**Sequential point mutations in a two-helix minibinder against a PTS EIIA type-1 domain**

The target is a PTS EIIA type-1 domain-containing protein from Micrococcales.

Target sequence: MAAEQTNESNLLAPLAGEVIRIDHVPDPVFAQKMMGEGFGIQEPSSGEIVAPVSGEVTVTTSSKHALGIRTDDGLEVLLHLGIDTVELKGEPFDLESAKHDRVTAGQHLGSMDIDAVRDAGKDPTTIVVVTNSADRLDSLAVQGGRCDAGDVAAAATLRG

Starting binder sequence: HLSRDELQTIIQDELIYIIDKLRKEFSKISNIIDAEIKKVGDPKDPKAQELTKPYRDQNAVISKKIMLRVRLIRQ

Structure prediction before any mutation:
Amino acid sequence: MAAEQTNESNLLAPLAGEVIRIDHVPDPVFAQKMMGEGFGIQEPSSGEIVAPVSGEVTVTTSSKHALGIRTDDGLEVLLHLGIDTVELKGEPFDLESAKHDRVTAGQHLGSMDIDAVRDAGKDPTTIVVVTNSADRLDSLAVQGGRCDAGDVAAAATLRG
Amino acid sequence: HLSRDELQTIIQDELIYIIDKLRKEFSKISNIIDAEIKKVGDPKDPKAQELTKPYRDQNAVISKKIMLRVRLIRQ
């Protein structure tokens, strides 16, 4: 298969769970694609977090709940741990990457304490979005179903 | 005397914080809309459209604020 001629790029599941379409994420801002095309991982079974794409870390947060990676193809991919979890002030999260770090898809990034998130009354559903998808993506094909961290969760078809 | 990376991180933290507050407000207003539609029973009923319009207008403003800030994160 001539994958480089199809302009496709895979996005991996950042943690083990149920891959769901972005419009099924239980937050209307994500679900309405205000943050871009993407997918969610619902009902995670492990808190180990891996990079969904290869690239350079361009976004970090003091609360360690989100991380942005820029791919060599110019996609801006944002990983967001849980819903409404900024309120937890980083307590259940430990994303290890620093700005400008180079990561490889499937590389360990850190962890989320799923039990702590649930005990705080928050949804651990984790979200991956391509924040510049309106400019860069023709489509994002999400492969629903249960997955392990690092399994292919979606295939992006690049615009142009 | 902040480096460019330190300044960018501070700006990104502020943008993500503001986006999260806006997401919560959007969700709160969306719940109000859903409740008003439930009272009418049919979202396509002209009464439901009339009752929800001011809330839908507020959420349209919020969505624009969110999408602008999402764009700014990667700069």
């Amino acid at each position: 298969m001539a994958a480089e001629q199809t302009n496709e790029s895979n996005l991996l599941a950042p943690l083990a769970g149920e891959v769901i379409r972005i419009d099924h994420v239980p937050d209307p801002v994500f679900a309405q694609k205000m943050m871009g095309e993407g997918f969610g991982i619902q009902e995670p079974s492990s808190g180990e977090i891996v990079a969904p794409v290869s690239g350079e870390v361009t976004v970090t947060t003091s609360s360690k709940h989100a991380l942005g990676i820029r791919t060599d193809d110019g996609l801006e991919v944002l990983l967001h741990l849980g819903i409404d979890t900024v309120e937890l002030k980083g307590e259940p999260f430990d994303l290890e990457s620093a700005k400008h770090d180079r990561v490889t898809a499937g590389q360990h990034l850190g962890s989320m304490d799923i039990d702590a998130v649930r005990d705080a009354g928050k949804d651990p559903t984790t979200i991956v979005v391509v924040t510049n998808s309106a400019d860069r993506l023709d489509s994002l094909a999400v492969q629903g179903g249960r997955c392990d961290a690092g399994d292919v969760a979606a295939a992006a078809t690049l615009r142009g | 005397h902040l480096s460019r990376d330190e300044l960018q991180t501070i700006i990104q933290d502020e943008l993500i914080y503001i986006i999260d507050k806006l997401r919560k407000e959007f969700s709160k207003i969306s719940n109000i809309i859903d409740a008003e539609i439930k009272k009418v029973g049919d979202p396509k009923d002209p009464k439901a459209q009339e009752l929800t319009k001011p809330y839908r207008d507020q959420n349209a403003v919020i969505s624009k604020k969110i999408m602008l800030r999402v764009r700014l994160i990667r700069q």

All structures and binding effects described here are computational predictions; none has been measured.

1. Predicted affinity annotation (R to V at position 23 and S to W at position 27, both in the first helix): large decline from the template, here the starting binder, which is retained. In the template, binder R23 forms salt bridges with target D27 and D84 and lies against V29 and F30, while S27 touches P28. The double variant has no reliably modelled interface, so its new contacts cannot be read. Valine carries no charge to pair with the two target acids, which may contribute, but the two mutations are not separated.

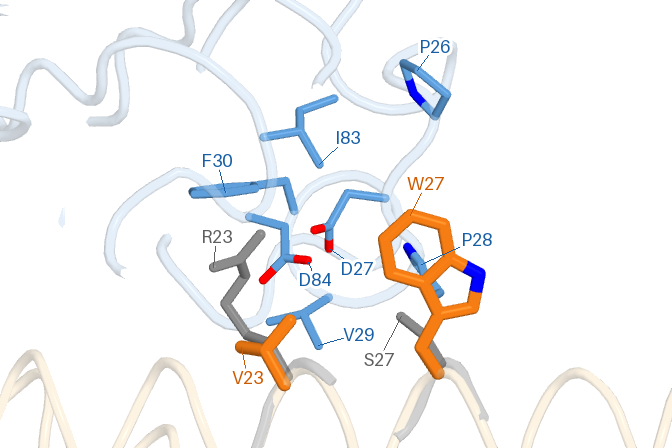
Close-up of R to V at position 23 and S to W at position 27, with the old side chains gray, the new ones orange and target residues, including D27, V29, F30 and D84, blue. Throughout, dashed lines are the polar contacts of just the one model drawn; only those that persist from model to model count as bonds in the text.

2. The binder with R to K at position 74, in the second helix, should bind the target about as avidly as the template, according to the model. The template is unchanged. R74 rests against target E76, T131 and N132 and hydrogen-bonds to the backbone of T131. K74 keeps the contacts with E76 and N132 but loses T131 altogether. Lysine preserves the positive charge near E76, which may be enough to hold the predicted affinity.

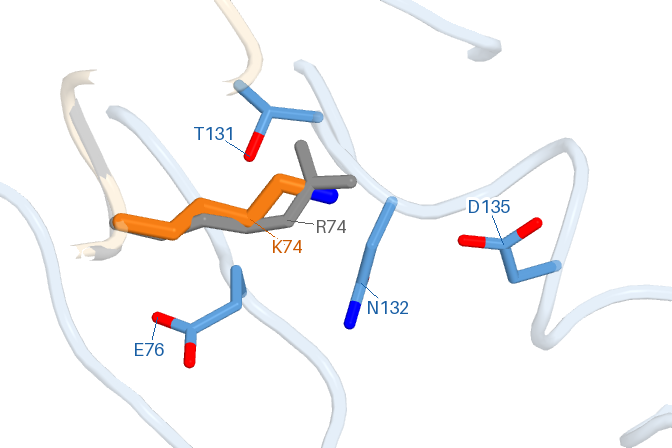
Close-up of R to K at position 74, with target E76, T131, N132 and D135.

3. Tried V to F at position 70, in the second helix; binding to the target drops, per model, and the template stays in place. V70 touches target M35 and T131. F70 keeps both and adds L78, yet nearby binder I66 loses its contact with M34. The larger ring may therefore gain one hydrophobic contact at the expense of another, although the contact list alone does not settle why the net effect is unfavorable.

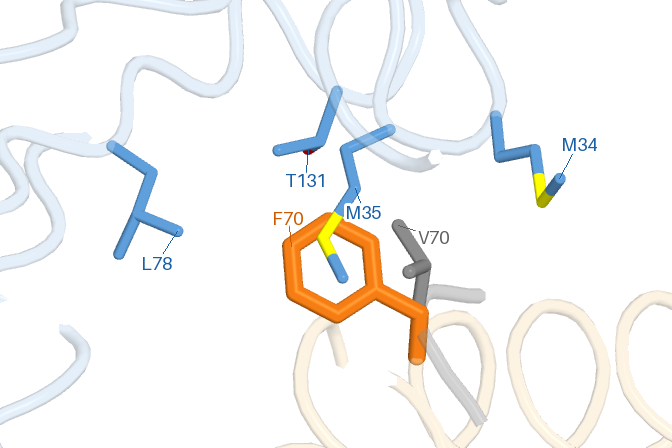
Close-up of V to F at position 70, with target M34, M35, L78 and T131.

4. The variant with Q to L at position 12 (first helix) and M to T at position 67 (second helix) is predicted to lose much of its affinity for the target; the template is not replaced. Q12 hydrogen-bonds to the backbone of target T58 and to K99, and lies against V59. L12 makes only marginal contact with T58 and V59. T67 still touches M34, as M67 does. Elsewhere, binder I73 loses V59, Y17 gains V86, and K24 comes near the like-charged K122. Leucine cannot replace the polar contacts of glutamine, a possible factor in a result that belongs to the pair.

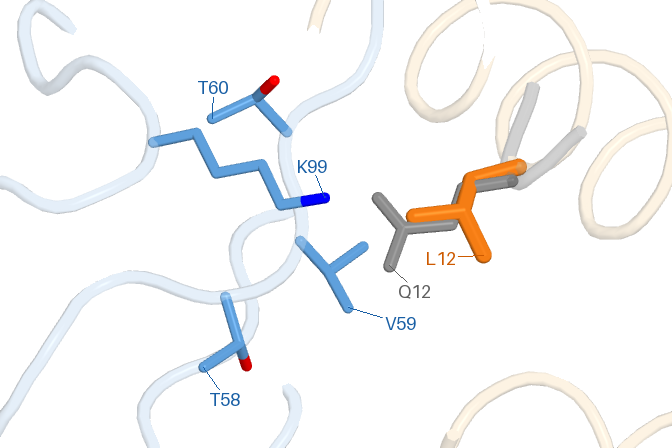
Close-up of Q to L at position 12, with target T58, V59, T60 and K99.

5. The affinity of the variant with M to Y at position 67, in the second helix, probably stays level with that of the template, which is kept. M67 sits against target M34, whereas Y67 has no lasting contact with the target. The model thus loses a hydrophobic contact at no visible cost, which suggests that this one contributes little.

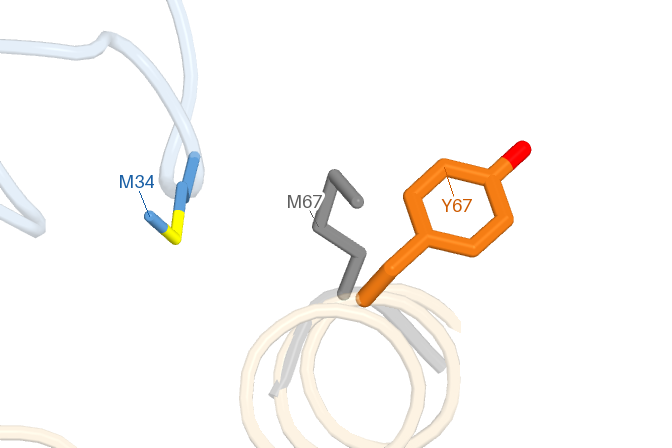
Close-up of M to Y at position 67, with target M34.

6. With Q to M at position 12 and M to E at position 67 applied, binding to the target is presumably greatly reduced, and the template remains as before. M12 keeps the contact with target V59 but not the hydrogen bonds to K99 and the T58 backbone. E67 leaves M34 without a partner at that position. Binder Q8 and D20 gain hydrogen bonds to K99 and H80, respectively, while T9 loses its hydrogen bond to K99, I73 loses V59 and R74 loses E76. Exchanging polar for hydrophobic at 12 and hydrophobic for charged at 67 may both matter; the model does not divide the effect.

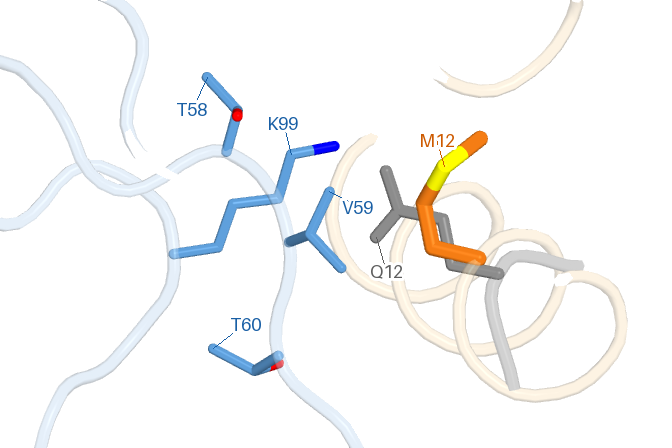
Close-up of Q to M at position 12, with target T58, V59, T60 and K99.

7. Predicted affinity annotation (K to E at position 28, in the first helix): improvement over the template. This mutation is carried forward and defines the new template. Neither K28 nor E28 contacts the target. The recorded changes lie elsewhere: binder D20 now hydrogen-bonds to target H65 and H80, and K24 comes near the like-charged K122. The D20 contacts may help, but nothing at position 28 itself explains the gain.

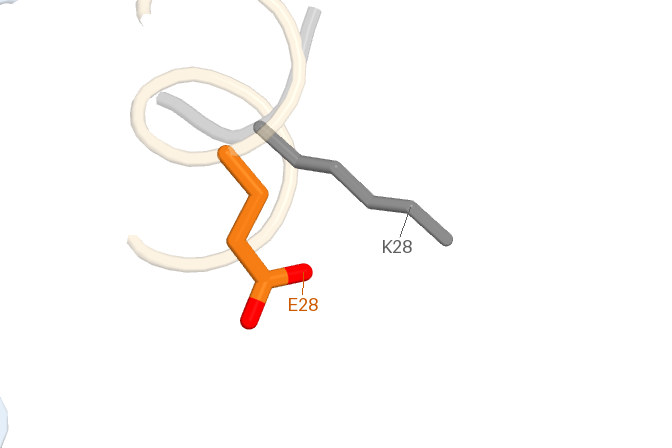
Close-up of K to E at position 28, where no target residue is close enough to be drawn.

8. The binder with D to N at position 20, in the first helix, should bind the target less avidly than the template, per prediction; the mutation is not retained. D20 hydrogen-bonds to target H65 and H80 and touches V86. N20 keeps only V86. Binder D5, I16 and K24 also lose contacts with H100, T61 and E87, respectively. Asparagine is similar in size but uncharged, so the acid's negative charge is probably important beside the two histidines.

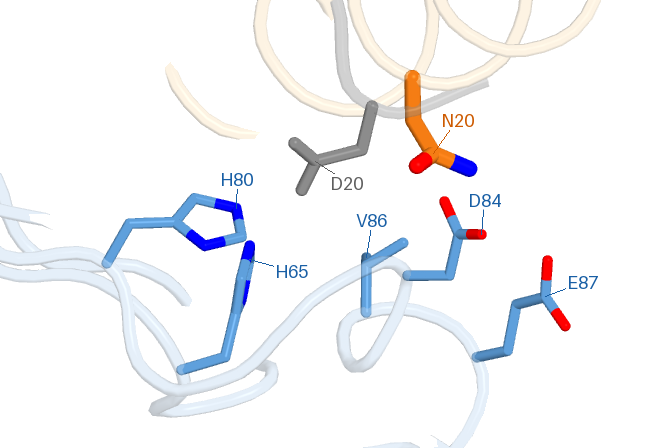
Close-up of D to N at position 20, with target H65, H80, D84, V86 and E87.

9. Tried K to E at position 24, in the first helix; binding to the target holds steady, per model, and the template is unchanged. K24 pairs with target E87 and touches D84, but also sits near the like-charged K122. E24 gives up the salt bridge and places a negative charge near D84 and E87. A loss might be expected from that; relief of the repulsion from K122 may offset it, though the contacts do not prove this.

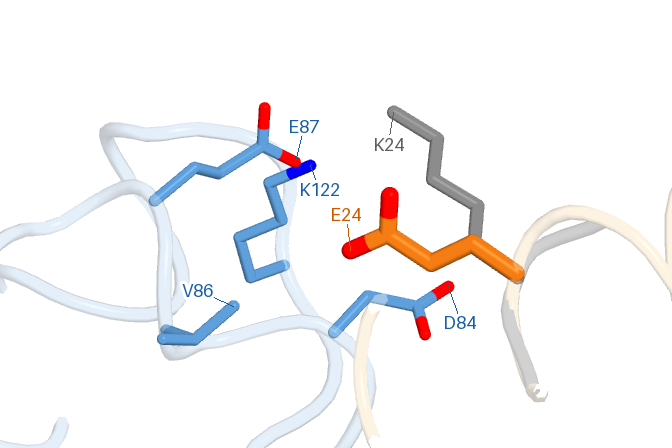
Close-up of K to E at position 24, with target D84, V86, E87 and K122.

10. The variant with Q to L at position 12 and R to Q at position 23, both in the first helix, is predicted to keep roughly the affinity of the template, which stays. L12 retains target V59 but loses the hydrogen bonds to K99 and the T58 backbone. Q23 replaces two salt bridges with a hydrogen bond to D27, and still touches V29 and F30. Binder D5 gains a salt bridge with K99, T9 a contact with K99, and K24 a salt bridge with D84, while K24 loses its packing against E87. These new charge pairs may compensate for the polar contacts lost.

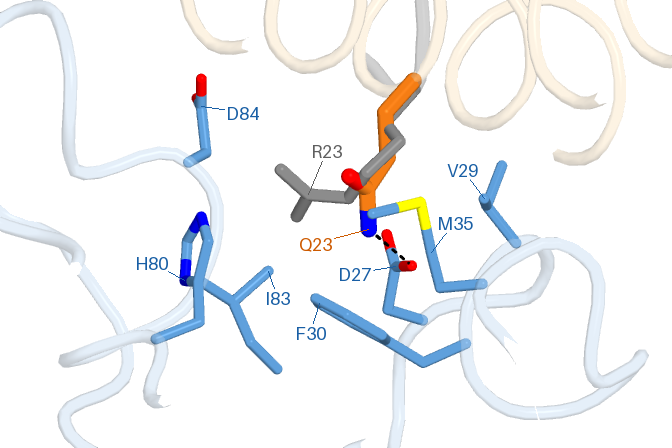
Close-up of R to Q at position 23, with target D27, V29, F30, M35, H80, I83 and D84.

11. The affinity of the variant with Q to Y at position 8, in the first helix, probably sinks below that of the template, which is retained. Q8 hydrogen-bonds to target K99; Y8 only lies against it. Binder R23 gains a hydrogen bond to H80 and R74 a salt bridge with D135, whereas K24 loses its packing against E87. The bulkier aromatic ring may be a poorer partner for the lysine than the compact amide, since the gains elsewhere do not rescue the prediction.

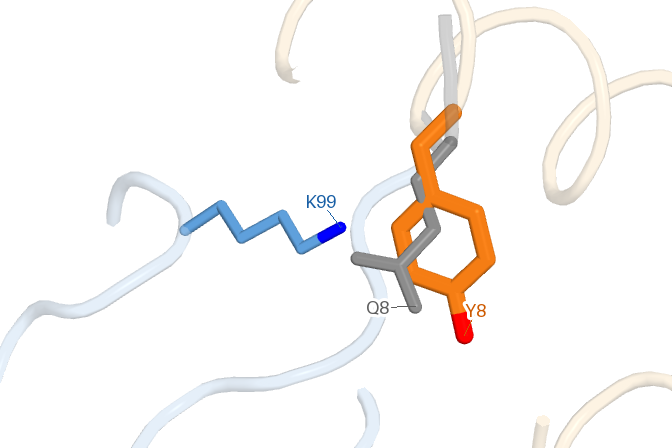
Close-up of Q to Y at position 8, with target K99.

12. With F to I at position 26 and S to V at position 30 applied, both in the first helix, binding to the target is presumably reduced, and the template is kept. F26 covers target P28, V29, Q32 and M34; I26 reaches all but Q32. S30 grazes P28, and V30 makes a fuller contact with it. Isoleucine is smaller than phenylalanine and lacks its ring, which may weaken this hydrophobic patch, but the mutations were not tested apart.

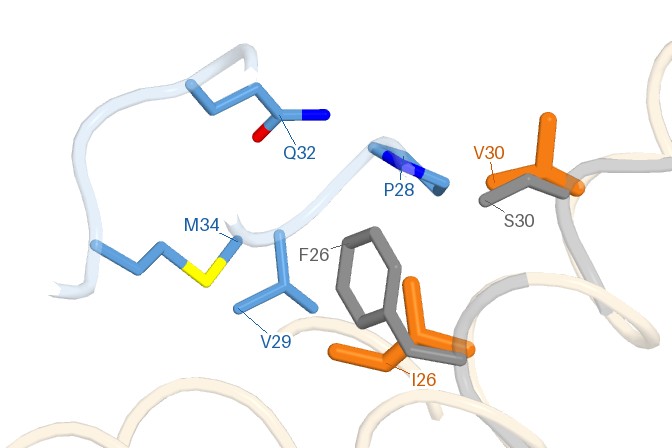
Close-up of F to I at position 26 and S to V at position 30, with target P28, V29, Q32 and M34.

13. Predicted affinity annotation (D to T at position 5 and D to R at position 20, both in the first helix): large decline from the template, which is not replaced. D5 hydrogen-bonds to target H100 and rests against it; D20 hydrogen-bonds to H65 and H80 and touches V86. The variant's interface is not modelled reliably enough to give new contacts. Both mutations remove a negative charge facing histidine, and position 20 gains a positive one, a plausible but unseparated cause.

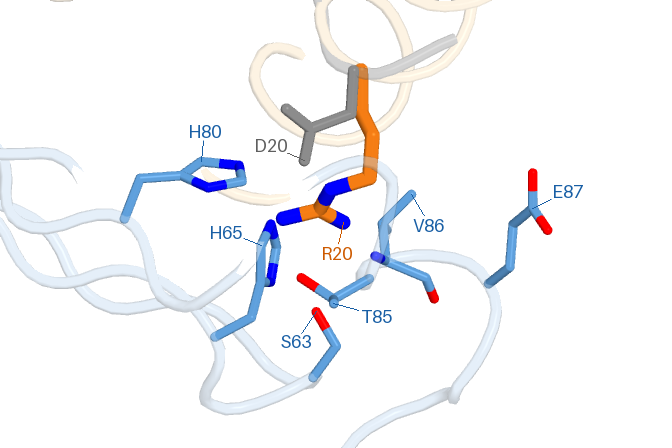
Close-up of D to R at position 20, the variant laid onto the earlier design's pose, with target S63, H65, H80, T85, V86 and E87.

14. The binder with T to R at position 9 and Y to L at position 17, both in the first helix, should bind the target less avidly than the template, by prediction; the template stays. T9 hydrogen-bonds to target K99, whereas R9 only grazes T60. Y17 lies against V86, and L17 hardly reaches it. Binder D5 loses packing against H100 and R74 its hydrogen bond to the T131 backbone, while R71 gains a salt bridge with D135. A positive arginine is an unlikely partner for K99, though the loss at 17 may contribute too.

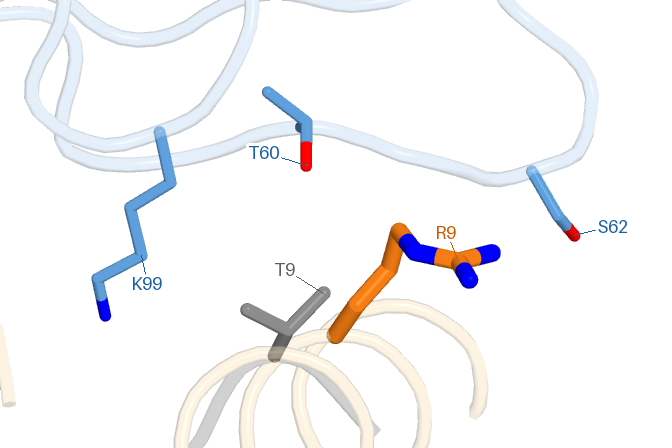
Close-up of T to R at position 9, with target T60, S62 and K99.

15. Tried D to N at position 20 (first helix) and I to F at position 66 (second helix); binding to the target drops sharply, per model, and the template is unchanged. D20 hydrogen-bonds to target H65 and H80 and touches V86, while I66 sits against V29 and M34. No dependable interface is predicted for the variant. The same D to N mutation alone gives a smaller predicted loss, so the larger phenylalanine probably adds to the damage in this combination.

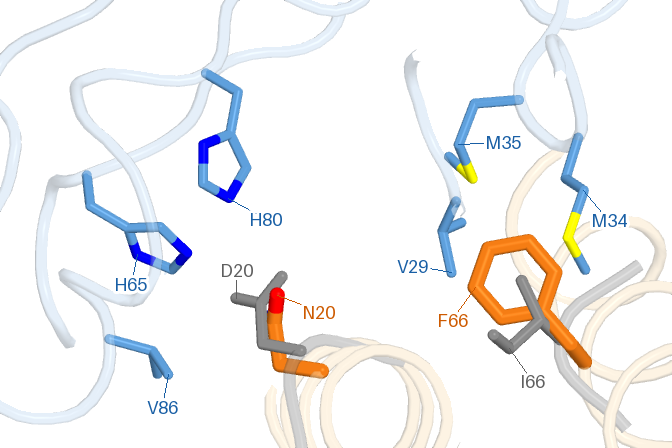
Close-up of I to F at position 66 and D to N at position 20, with target V29, M34, M35, H65, H80 and V86.

16. The variant with S to R at position 27 (first helix) and M to I at position 67 (second helix) is predicted to gain affinity for the target. Both mutations are carried forward into a new template. S27 only touches target P28; R27 keeps that contact and adds salt bridges with D27 and D84. I67 retains the contact of M67 with M34. Binder R23 gains a hydrogen bond to H80, and K24 loses its packing against E87. A positive charge suits the two acids, a likely contribution, but the pair was not split.

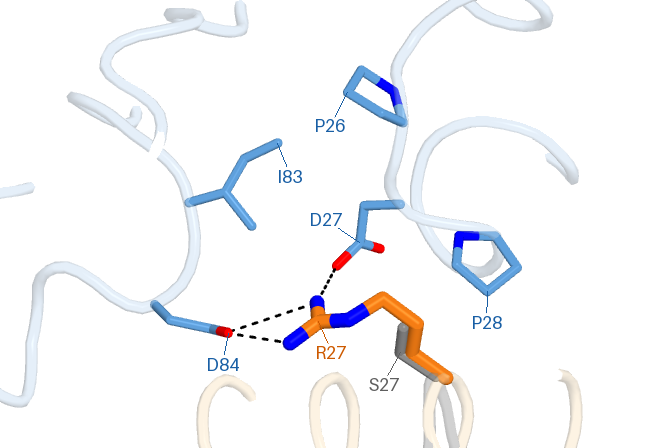
Close-up of S to R at position 27, with target P26, D27, P28, I83 and D84.

17. The affinity of the variant with Y to E at position 17 and F to W at position 26, both in the first helix, probably sinks below that of the template, which remains. Y17 lies against target V86, and E17 has no stable contact. W26 touches the same P28, V29, Q32 and M34 as F26. Binder Q8 exchanges its hydrogen bond to K99 for packing, I16 loses T61 and R23 loses its hydrogen bond to H80. A charged glutamate is a poor substitute beside hydrophobic V86, which may explain part of the joint result.

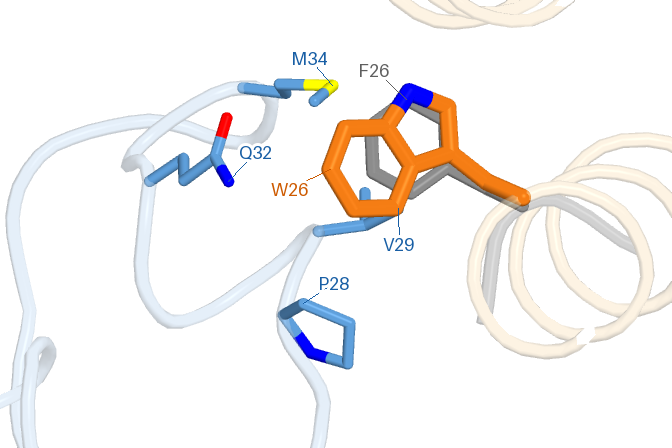
Close-up of F to W at position 26, with target P28, V29, Q32 and M34.

18. With D to N at position 13, in the first helix, applied, binding to the target is presumably greatly reduced; the template is retained. D13 lies against target T61 and S62 and hydrogen-bonds to S62 and its backbone. N13 holds no steady contact, and the whole predicted pose shifts. Binder T9, Y17 and R23 lose their contacts with K99, V86 and H80, respectively. As the side chains are similar in size, the loss of negative charge is the likelier trigger.

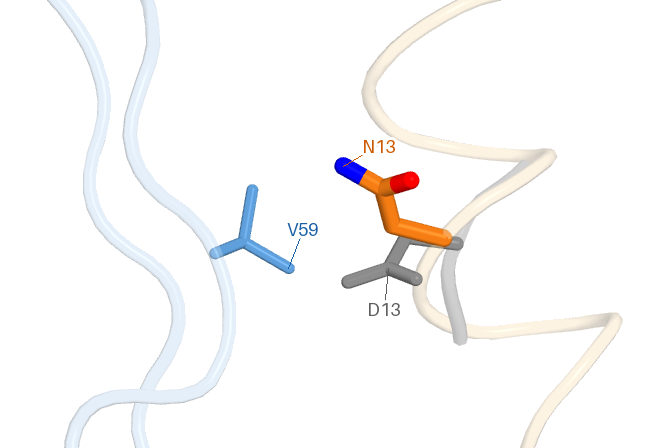
Close-up of D to N at position 13, the old binder laid onto the new pose, with target V59.

The best design overall is the last template, which carries K to E at position 28, S to R at position 27 and M to I at position 67. Its predicted affinity is far above that of the starting binder.

Final binder sequence: HLSRDELQTIIQDELIYIIDKLRKEFREISNIIDAEIKKVGDPKDPKAQELTKPYRDQNAVISKKIILRVRLIRQ

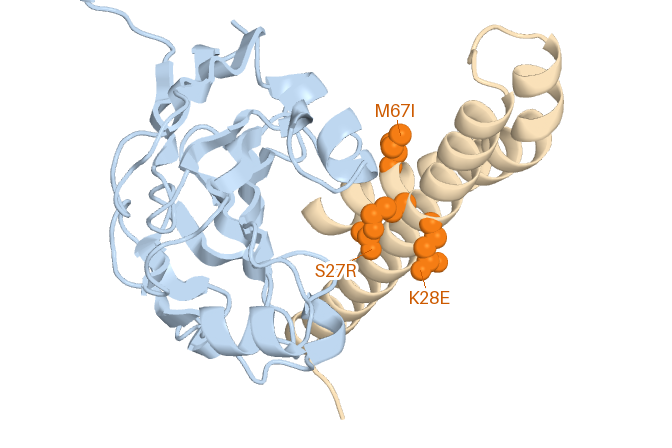
The whole final complex, with the target pale blue, the binder pale orange and the side chains that differ from the start shown as orange spheres.

Taken together, the predictions favor a first helix that matches the target's charges and a second helix that adds modest hydrophobic contacts. Acids are favored at binder positions 13 and 20, facing target S62 and the histidines H65 and H80; even the neutral amide is predicted to cost affinity at either. Near target K99, small or polar side chains at 8 and 9 appear preferable to tyrosine or arginine, the latter tested only in a pair. Glutamine at 12 makes useful-looking polar contacts, but leucine is tolerated in one combination, so its importance remains open.

Toward target D27 and D84, arginine at 23 and 27 is the favored chemistry, with the caveat that glutamine at 23 is tolerated in a pair and that 27 improved only alongside 67. Charge at 24 seems less critical, as target E87 and K122 pull in opposite directions. Phenylalanine at 26 suits the patch of P28, V29 and M34, and tyrosine at 17 suits V86, though neither was tested alone. In the second helix, valine at 70 is favored over phenylalanine, and isoleucine at 66 probably is too. Position 67 is permissive, and lysine can stand in for arginine at 74. The benefit of glutamate at 28 is predicted clearly but not explained by contacts.